# Fitting an antibody to a SnoaL-like domain

This site on a SnoaL-like domain-containing protein from Pseudomonadota posed a problem of mixed chemistry. Aromatic and aliphatic side chains lay among charged and polar ones, so a binder had to cover greasy surface without cutting polar groups off from water and leaving them unpaired. The binder was an antibody Fv, made of a heavy-chain and a light-chain variable domain.

Target sequence: MNSSSKELYTEQIRTYLAALERGDVGAICALFTPDAQIFSPFLGWMKPAPFFAKVNAASGKSTITPIDICVSATGAPRATGYFIYDWGLKDGSAVRFECVDVFEFDENAIIERMIIVYDTYPIRSTVGDKYA

Starting design: VH: EVQLVQSGAEVKKPGSSVKVSCKASGGSFKFYRFSWVRQAPGQGLEWMGVIVPLFDFTNYAQKFQGRVTITADESTSTAYMELSSLRSEDTAVYYCARAHLVSYYLDYWGQGTLVTVSS VL: NFMLTQPHSVSESPGKTVTISCTRSSGSITEDDVQWYQQRPGSAPTTVIYENSKRPSGVPDRFSGSIDSSSNSASLTISGLKTEDEADYYCQSADIYKTIVVFGGGTKLTVL

This is the structural model for those sequences.
Amino acid sequence: MNSSSKELYTEQIRTYLAALERGDVGAICALFTPDAQIFSPFLGWMKPAPFFAKVNAASGKSTITPIDICVSATGAPRATGYFIYDWGLKDGSAVRFECVDVFEFDENAIIERMIIVYDTYPIRSTVGDKYA
Amino acid sequence: EVQLVQSGAEVKKPGSSVKVSCKASGGSFKFYRFSWVRQAPGQGLEWMGVIVPLFDFTNYAQKFQGRVTITADESTSTAYMELSSLRSEDTAVYYCARAHLVSYYLDYWGQGTLVTVSS
Amino acid sequence: NFMLTQPHSVSESPGKTVTISCTRSSGSITEDDVQWYQQRPGSAPTTVIYENSKRPSGVPDRFSGSIDSSSNSASLTISGLKTEDEADYYCQSADIYKTIVVFGGGTKLTVL
Repeated sequence: MNSSSKELYTEQIRTYLAALERGDVGAICALFTPDAQIFSPFLGWMKPAPFFAKVNAASGKSTITPIDICVSATGAPRATGYFIYDWGLKDGSAVRFECVDVFEFDENAIIERMIIVYDTYPIRSTVGDKYA
Repeated sequence: EVQLVQSGAEVKKPGSSVKVSCKASGGSFKFYRFSWVRQAPGQGLEWMGVIVPLFDFTNYAQKFQGRVTITADESTSTAYMELSSLRSEDTAVYYCARAHLVSYYLDYWGQGTLVTVSS
Repeated sequence: NFMLTQPHSVSESPGKTVTISCTRSSGSITEDDVQWYQQRPGSAPTTVIYENSKRPSGVPDRFSGSIDSSSNSASLTISGLKTEDEADYYCQSADIYKTIVVFGGGTKLTVL
């Protein structure tokens, strides 16, 4: 990975996180190829447009606190965004996630794959665990 | 405590539809996924599909594509399963079962609803 | 999609130990957690093992679960068999990438 690719990936991830905080589905989807694949633990694999439409429909006001952006040590077209997601829901409730999103890019630095990784503990503790 | 209470037994004619309800209590409905599982007499458990109410997301087993519709109403904490074009081989006990939003462990089961399809 | 294969039936005498196998047809058994459910006649299934080897509160410690990656299988072991253990047992896993649940075919345990 050359330094210009590193800078391009970093800027794409910053743009993604800002658009996600705004709930700007159009701006988010513009960062992805139309046939990109997104994995979430909630919904499995989906294409960007249907995925972010479902997220937006469930969402109220959210806050994103960026922590870091890391690039591939192997030189692969891959980078990660590490952030805190204070996800607001339409009913006014909120859930806080510590998230790592893994992004894979095409030759033009357009996102073609994203894997959402987060700590599920906040959801489990909020809804109760019959084994606690 | 968590409880899943299903609607009562039904007798249906071939070609009709059935809609079974599953009311959840004792937890926040939106942070769960609800599966429907059926069991024909003397047979094993057969997964039919799932709903994730928070996202209005459904996925169905291929065998039931086109005949099953799973819905949810968050305001009443109730999931529904509707099976159309009923045949005699659809005679079964229909269960709803719950998992946490990010899990596939079915930690609570409804009592089951017997649907009998006979002419 | 993968399948989970269980023996159709097993039998053993009271006080003895039985093991019920659950073999995954494709992909690794270690990719997705395995649950075990007990079902008595006329009743809904109840959990005896979750997340491969954990017991819910109230399940006796004579029920144990394990994973064997070399045979690509999970096992439910019941020691000190009692007549009340006579039931059907199902293993269950999931394909989280396709958001589907997969059940084994079930095993009828007879306690003679």

Every structure and every shift in binding described here came from computation, not experiment. Residues are numbered sequentially along each chain, without an antibody numbering scheme.

## 1. Heavy-chain F31L

Heavy-chain F31, in the CDR-H1 loop, rested against target L89, V95, I123 and V127. With leucine in its place, the mutant ranked far worse than the starting design, which remained the running best. No reliable binding arrangement emerged. Leucine is also hydrophobic, so the loss suggested that this patch needed the size or flat face of the ring.

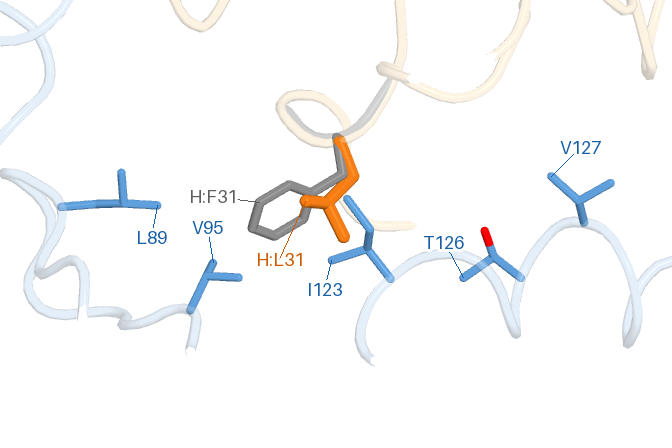
Heavy-chain F31L is shown with the old side chain in gray, the new one in orange, and target L89, V95, I123, T126 and V127 in blue. The close-ups each come from a single predicted structure, whose polar contacts are dashed; some don't hold up in repeat predictions, and the text doesn't count them.

## 2. Heavy-chain S28Y+H100V

Heavy-chain S28 in CDR-H1 had no steady partner, while H100 in CDR-H3 lay against target V127. The mutant ranked about level with the running best and was not kept.

The new tyrosine hydrogen-bonded to target D91 and S93, but the valine made no lasting contact, and hydrophobic contacts elsewhere came and went. Gains and losses may have cancelled, although neither substitution was tested alone.

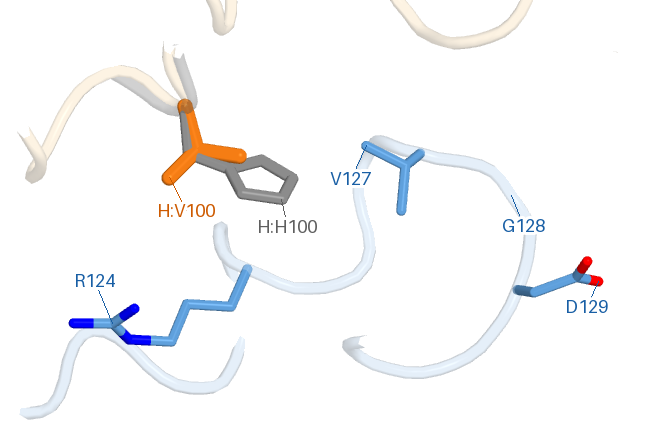
Heavy-chain H100V is shown with target R124, V127, G128 and D129.

## 3. Light-chain S57A

Light-chain S57, in CDR-L2, made no consistent contact with the target. Removing its hydroxyl left the rank essentially unchanged, and serine stayed. The alanine found no partner either. A salt bridge appeared elsewhere, between light-chain E51 and target R124, without evident benefit.

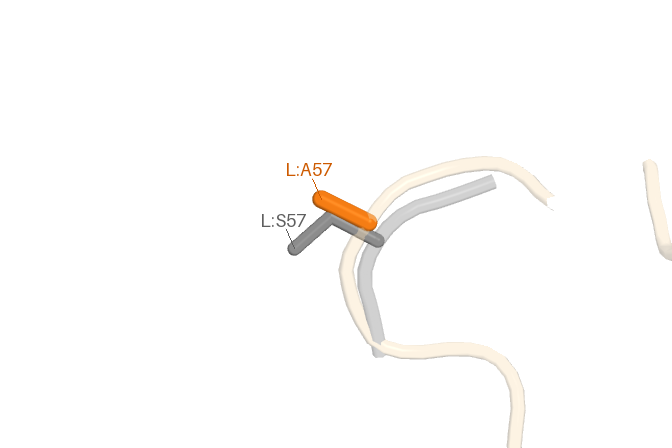
Light-chain S57A is shown with no target residue near enough to draw.

## 4. Heavy-chain L101I

Heavy-chain L101, in CDR-H3, leaned on the ring of target F42. The isoleucine mutant ranked far higher and became the running best.

Isoleucine met that same ring. Elsewhere, heavy-chain K30 gained a hydrogen bond to target S93 and heavy-chain V52 reached target L43, while heavy-chain H100 let go of target V127. These shifts did not clearly explain so large a gain. Isoleucine branches at the β-carbon, nearer the backbone than leucine does, which may have steadied the loop in a favorable shape.

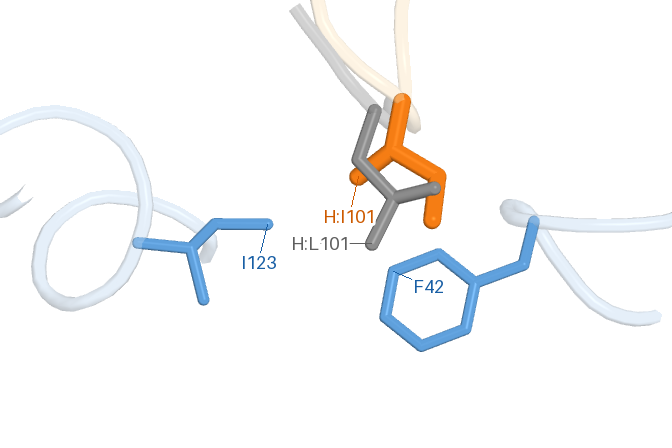
Heavy-chain L101I is shown with target F42 and I123.

## 5. Heavy-chain F55V

Heavy-chain F55, in CDR-H2, nestled among target F42, L43, K54, V55, A58 and W87. Valine here ranked far below the running best and was discarded. The mutant could not be placed on the target with confidence. A short side chain probably left much of this largely hydrophobic pocket empty.

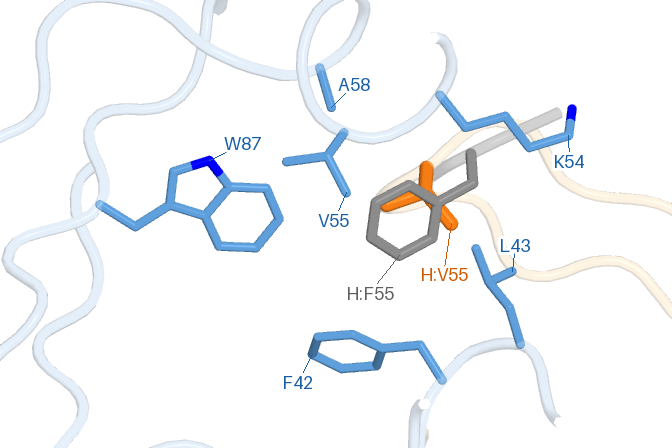
Heavy-chain F55V is shown with target F42, L43, K54, V55, A58 and W87.

## 6. Heavy-chain K30Y+F55I+Y108K + light-chain T99F

Heavy-chain K30 touched target L89, paired its charge with D91 and hydrogen-bonded to S93. Heavy-chain F55 filled its pocket, heavy-chain Y108 lay along target K130, and light-chain T99 met target L43. Replacing them all gave a mutant that ranked far worse, so the running best stood.

The modelled complex was too uncertain to read contacts from. Losing the heavy-chain F55 ring was a plausible cause, given the valine result, but any of the substitutions could have contributed.

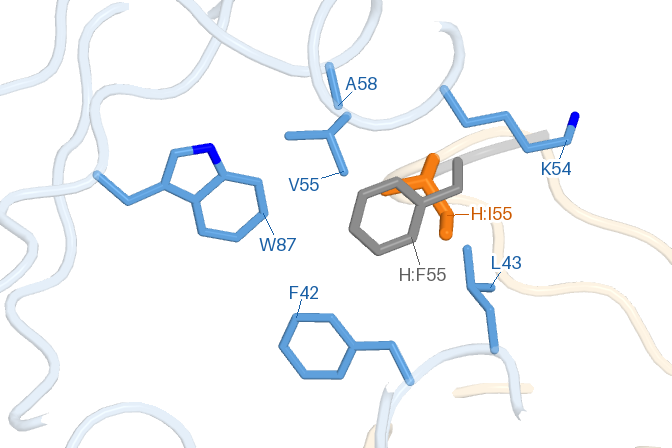
Heavy-chain F55I is shown laid onto the earlier design's pose, with target F42, L43, K54, V55, A58 and W87.

## 7. Light-chain I96R

Light-chain I96, in CDR-L3, only grazed target F39 and G44. Arginine ranked about the same and was not carried forward. It brushed those residues just as lightly, suggesting an edge position where a charge could remain in water.

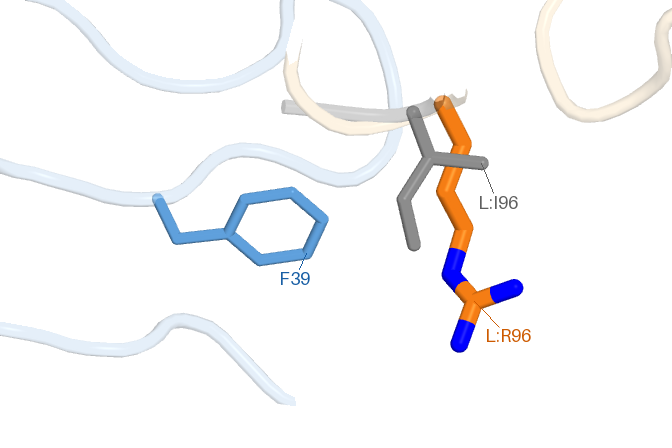
Light-chain I96R is shown with target F39.

## 8. Heavy-chain F55D

Aspartate replaced the heavy-chain F55 ring in the pocket around target F42, L43 and W87. This mutant ranked far lower, and phenylalanine was retained. No dependable binding mode was found. Although target K54 offered a positive charge nearby, pairing with it presumably could not repay the cost of losing the ring and stripping water from a carboxylate.

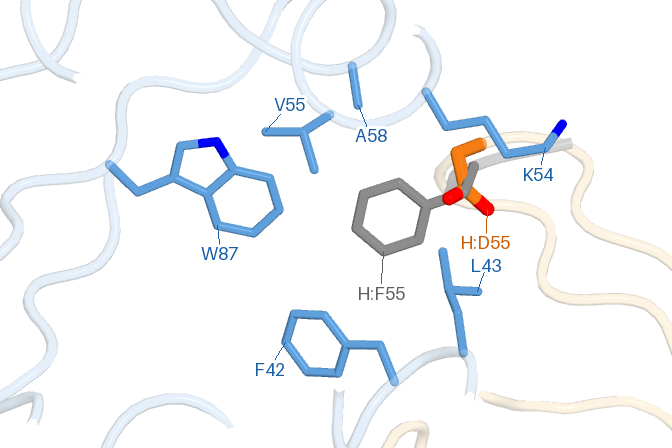
Heavy-chain F55D is shown laid onto the earlier design's pose, with target F42, L43, K54, V55, A58 and W87.

## 9. Heavy-chain F31V+Y32V+F55W+D56W

In the running best, heavy-chain F31 touched target L89, V95 and I123, while heavy-chain Y32 had no steady contact. Heavy-chain F55 occupied its pocket, and its neighbor D56 made a backbone hydrogen bond with target K54. The mutant ranked far worse and was dropped.

It yielded no trustworthy complex. Shrinking heavy-chain F31 had already proved costly, and tryptophan may have crowded CDR-H2, but this combination could not show whether the pocket would accept a larger ring alone.

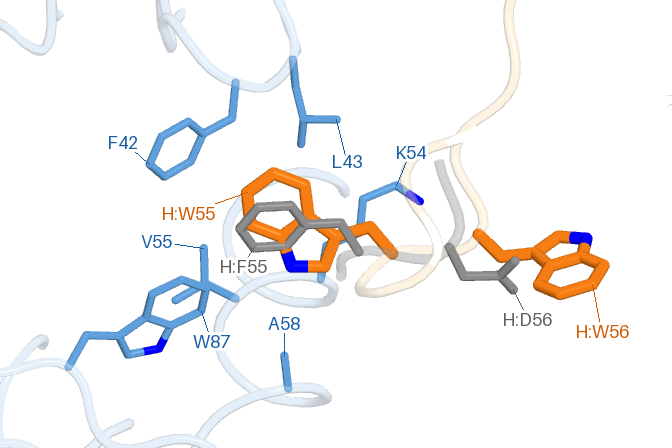
Heavy-chain F55W+D56W is shown with target F42, L43, K54, V55, A58 and W87.

## 10. Heavy-chain V102D + light-chain T99V

Heavy-chain V102 in CDR-H3 sat against target F42 and T120, and light-chain T99 in CDR-L3 against target L43. Together the substitutions ranked better, and both joined heavy-chain L101I in the running best.

The aspartate hydrogen-bonded to target T120 and formed a salt bridge with target R124. The new valine kept the contact with target L43, while heavy-chain F31 lost touch with target V95. An acid beside arginine and a methyl beside leucine were both sensible matches, so neither could take sole credit.

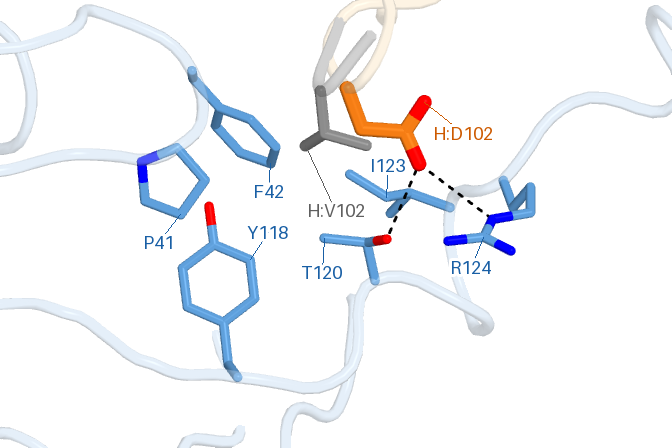
Heavy-chain V102D is shown with target P41, F42, Y118, T120, I123 and R124.

## 11. Light-chain I96R

In the updated running best, light-chain I96 still only skimmed target F39 and G44. Arginine made no real difference to the rank and was left out. This time it settled against target F39, while heavy-chain D102 lost its salt bridge to target R124 and its close fit against T120. Either these changes offset each other or they mattered little.

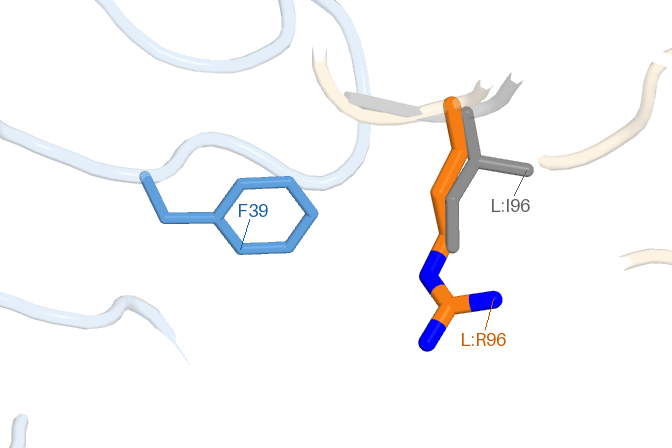
Light-chain I96R is shown beside target F39.

## 12. Heavy-chain D102Q

Heavy-chain D102 held target T120 by a hydrogen bond and target R124 by a salt bridge. Glutamine, longer and neutral, ranked lower, so aspartate stayed.

Glutamine kept the hydrogen bond and touched target F42, but the salt bridge was gone. Hydrogen bonds from heavy-chain R33 and H100 to the target backbone, at P41 and I123 respectively, also disappeared. A short acid seemed to fit better, though probably not through charge alone, since mutant 11 had lost the bridge without falling in rank.

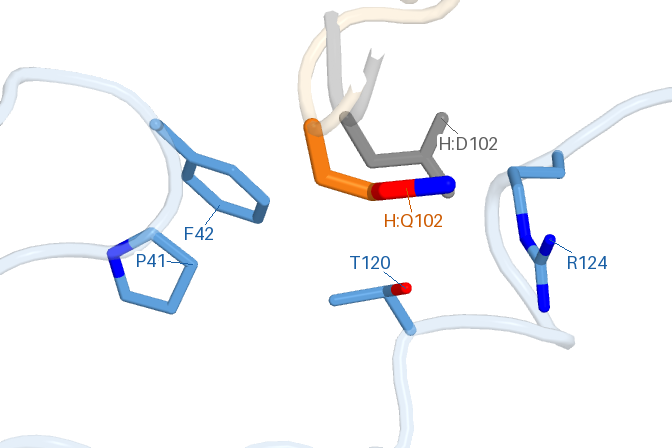
Heavy-chain D102Q is shown with target P41, F42, T120 and R124.

## 13. Light-chain V101I

Light-chain V101, in CDR-L3, had no regular partner on the target. The isoleucine mutant ranked on a par with the running best and was not adopted. Its extra carbon likewise found nothing to hold, which probably explained the indifference despite small shifts in heavy-chain contacts.

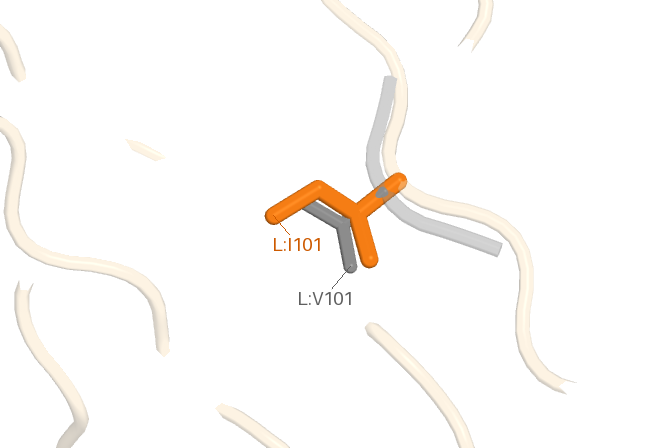
Light-chain V101I is shown with no target residue near enough to draw.

## 14. Heavy-chain H100Y+Y104F + light-chain D32F+I96R

Heavy-chain H100 lay against target I123 and R124 and hydrogen-bonded to the I123 backbone. Heavy-chain Y104 in CDR-H3 and light-chain D32 in CDR-L1 lacked steady contacts, and light-chain I96 grazed target F39 and G44. The combination ranked higher, and all four substitutions entered the running best.

The tyrosine rested on target R124 and the arginine on target F39, while neither new phenylalanine engaged the target consistently. Heavy-chain F31 gained target W87 and V95, and heavy-chain D102 traded target T120 for P41. A ring can lie favorably along arginine, but the gain could also have reflected a wider settling of the interface. Only light-chain I96R had been tested alone, with no clear effect.

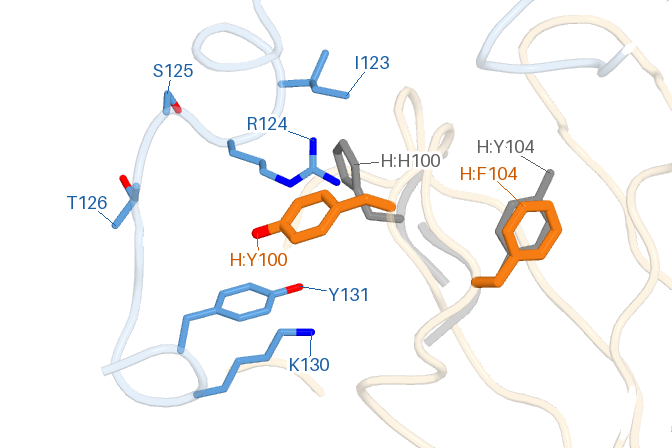
Heavy-chain H100Y+Y104F is shown with target I123, R124, S125, T126, K130 and Y131.

## 15. Heavy-chain I101V

Heavy-chain I101 pressed against target F42. Trimmed to valine, it ranked about the same, and isoleucine was kept. Valine preserved the contact, and heavy-chain Y100 gained a hydrogen bond to target S125. Valine and isoleucine share the β-branch that leucine lacks, supporting the idea that shape mattered more than size here.

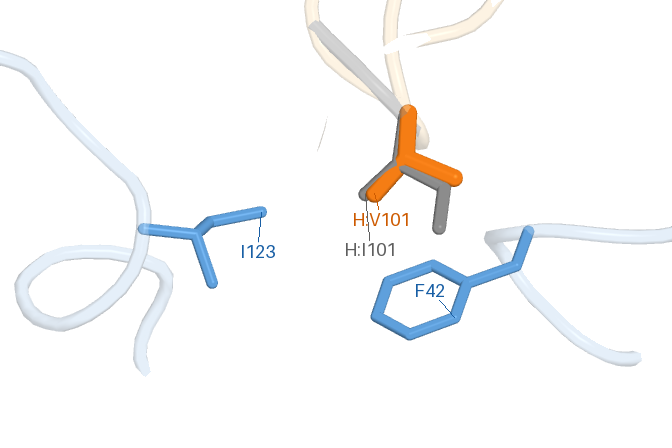
Heavy-chain I101V is shown with target F42 and I123.

## 16. Heavy-chain K30F

Heavy-chain K30 contacted target L89, with a salt bridge to D91 and a hydrogen bond to S93. Phenylalanine ranked roughly level, leaving the running best unchanged. The ring lay against target L89 and D91 without either polar bond, and heavy-chain L54 gained contact with target A58. Water competes for surface polar bonds, so added nonpolar contact may have been enough to replace them.

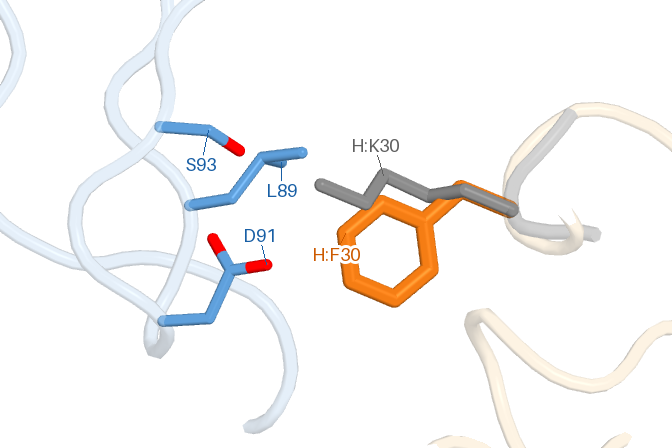
Heavy-chain K30F is shown with target L89, D91 and S93.

## What this target wants from a binder

The best design overall was mutant 14, which ranked far better than the start and had a confidently predicted interface. It carried heavy-chain H100Y+L101I+V102D+Y104F and light-chain D32F+I96R+T99V.

Final design: VH: EVQLVQSGAEVKKPGSSVKVSCKASGGSFKFYRFSWVRQAPGQGLEWMGVIVPLFDFTNYAQKFQGRVTITADESTSTAYMELSSLRSEDTAVYYCARAYIDSFYLDYWGQGTLVTVSS VL: NFMLTQPHSVSESPGKTVTISCTRSSGSITEFDVQWYQQRPGSAPTTVIYENSKRPSGVPDRFSGSIDSSSNSASLTISGLKTEDEADYYCQSADRYKVIVVFGGGTKLTVL

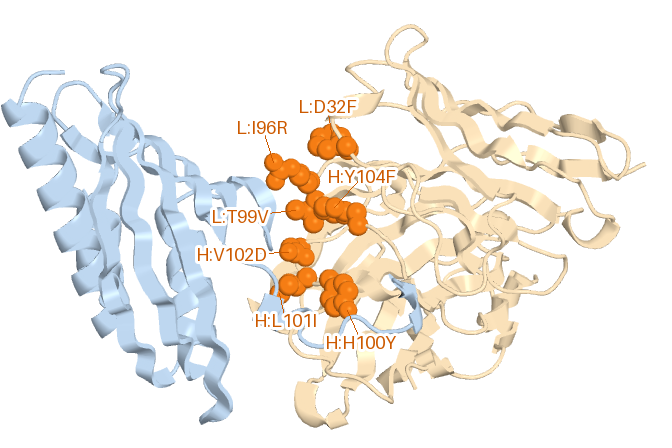
The whole final complex is shown with the target in pale blue, the binder in pale orange, and side chains that differ from the start as orange spheres.

The predictions favored phenylalanine at two anchors: heavy-chain 31, against target W87, L89, V95 and I123, and heavy-chain 55, in the pocket around target F42, L43 and W87. In CDR-H3 they favored a β-branched hydrophobic residue at heavy-chain 101, on target F42, and aspartate over glutamine at heavy-chain 102, which ended up bonded to target Y118 and R124.

Heavy-chain Y100 and light-chain R96 and V99 also met the target, but were favored only as parts of combinations. Other modelled supports were never varied, including heavy-chain R33, bonded to the backbone of target P41 and F42, and light-chain Y97, against target F39 and W45.

The predictions argued against shrinking either aromatic anchor or placing an acid at heavy-chain 55. They gave little reward for the single substitutions at heavy-chain 30 or light-chain 57, 96 and 101, and an extra polar bond was no guarantee of a higher rank. Above all, they favored keeping both rings seated while tuning the shape and polarity of CDR-H3.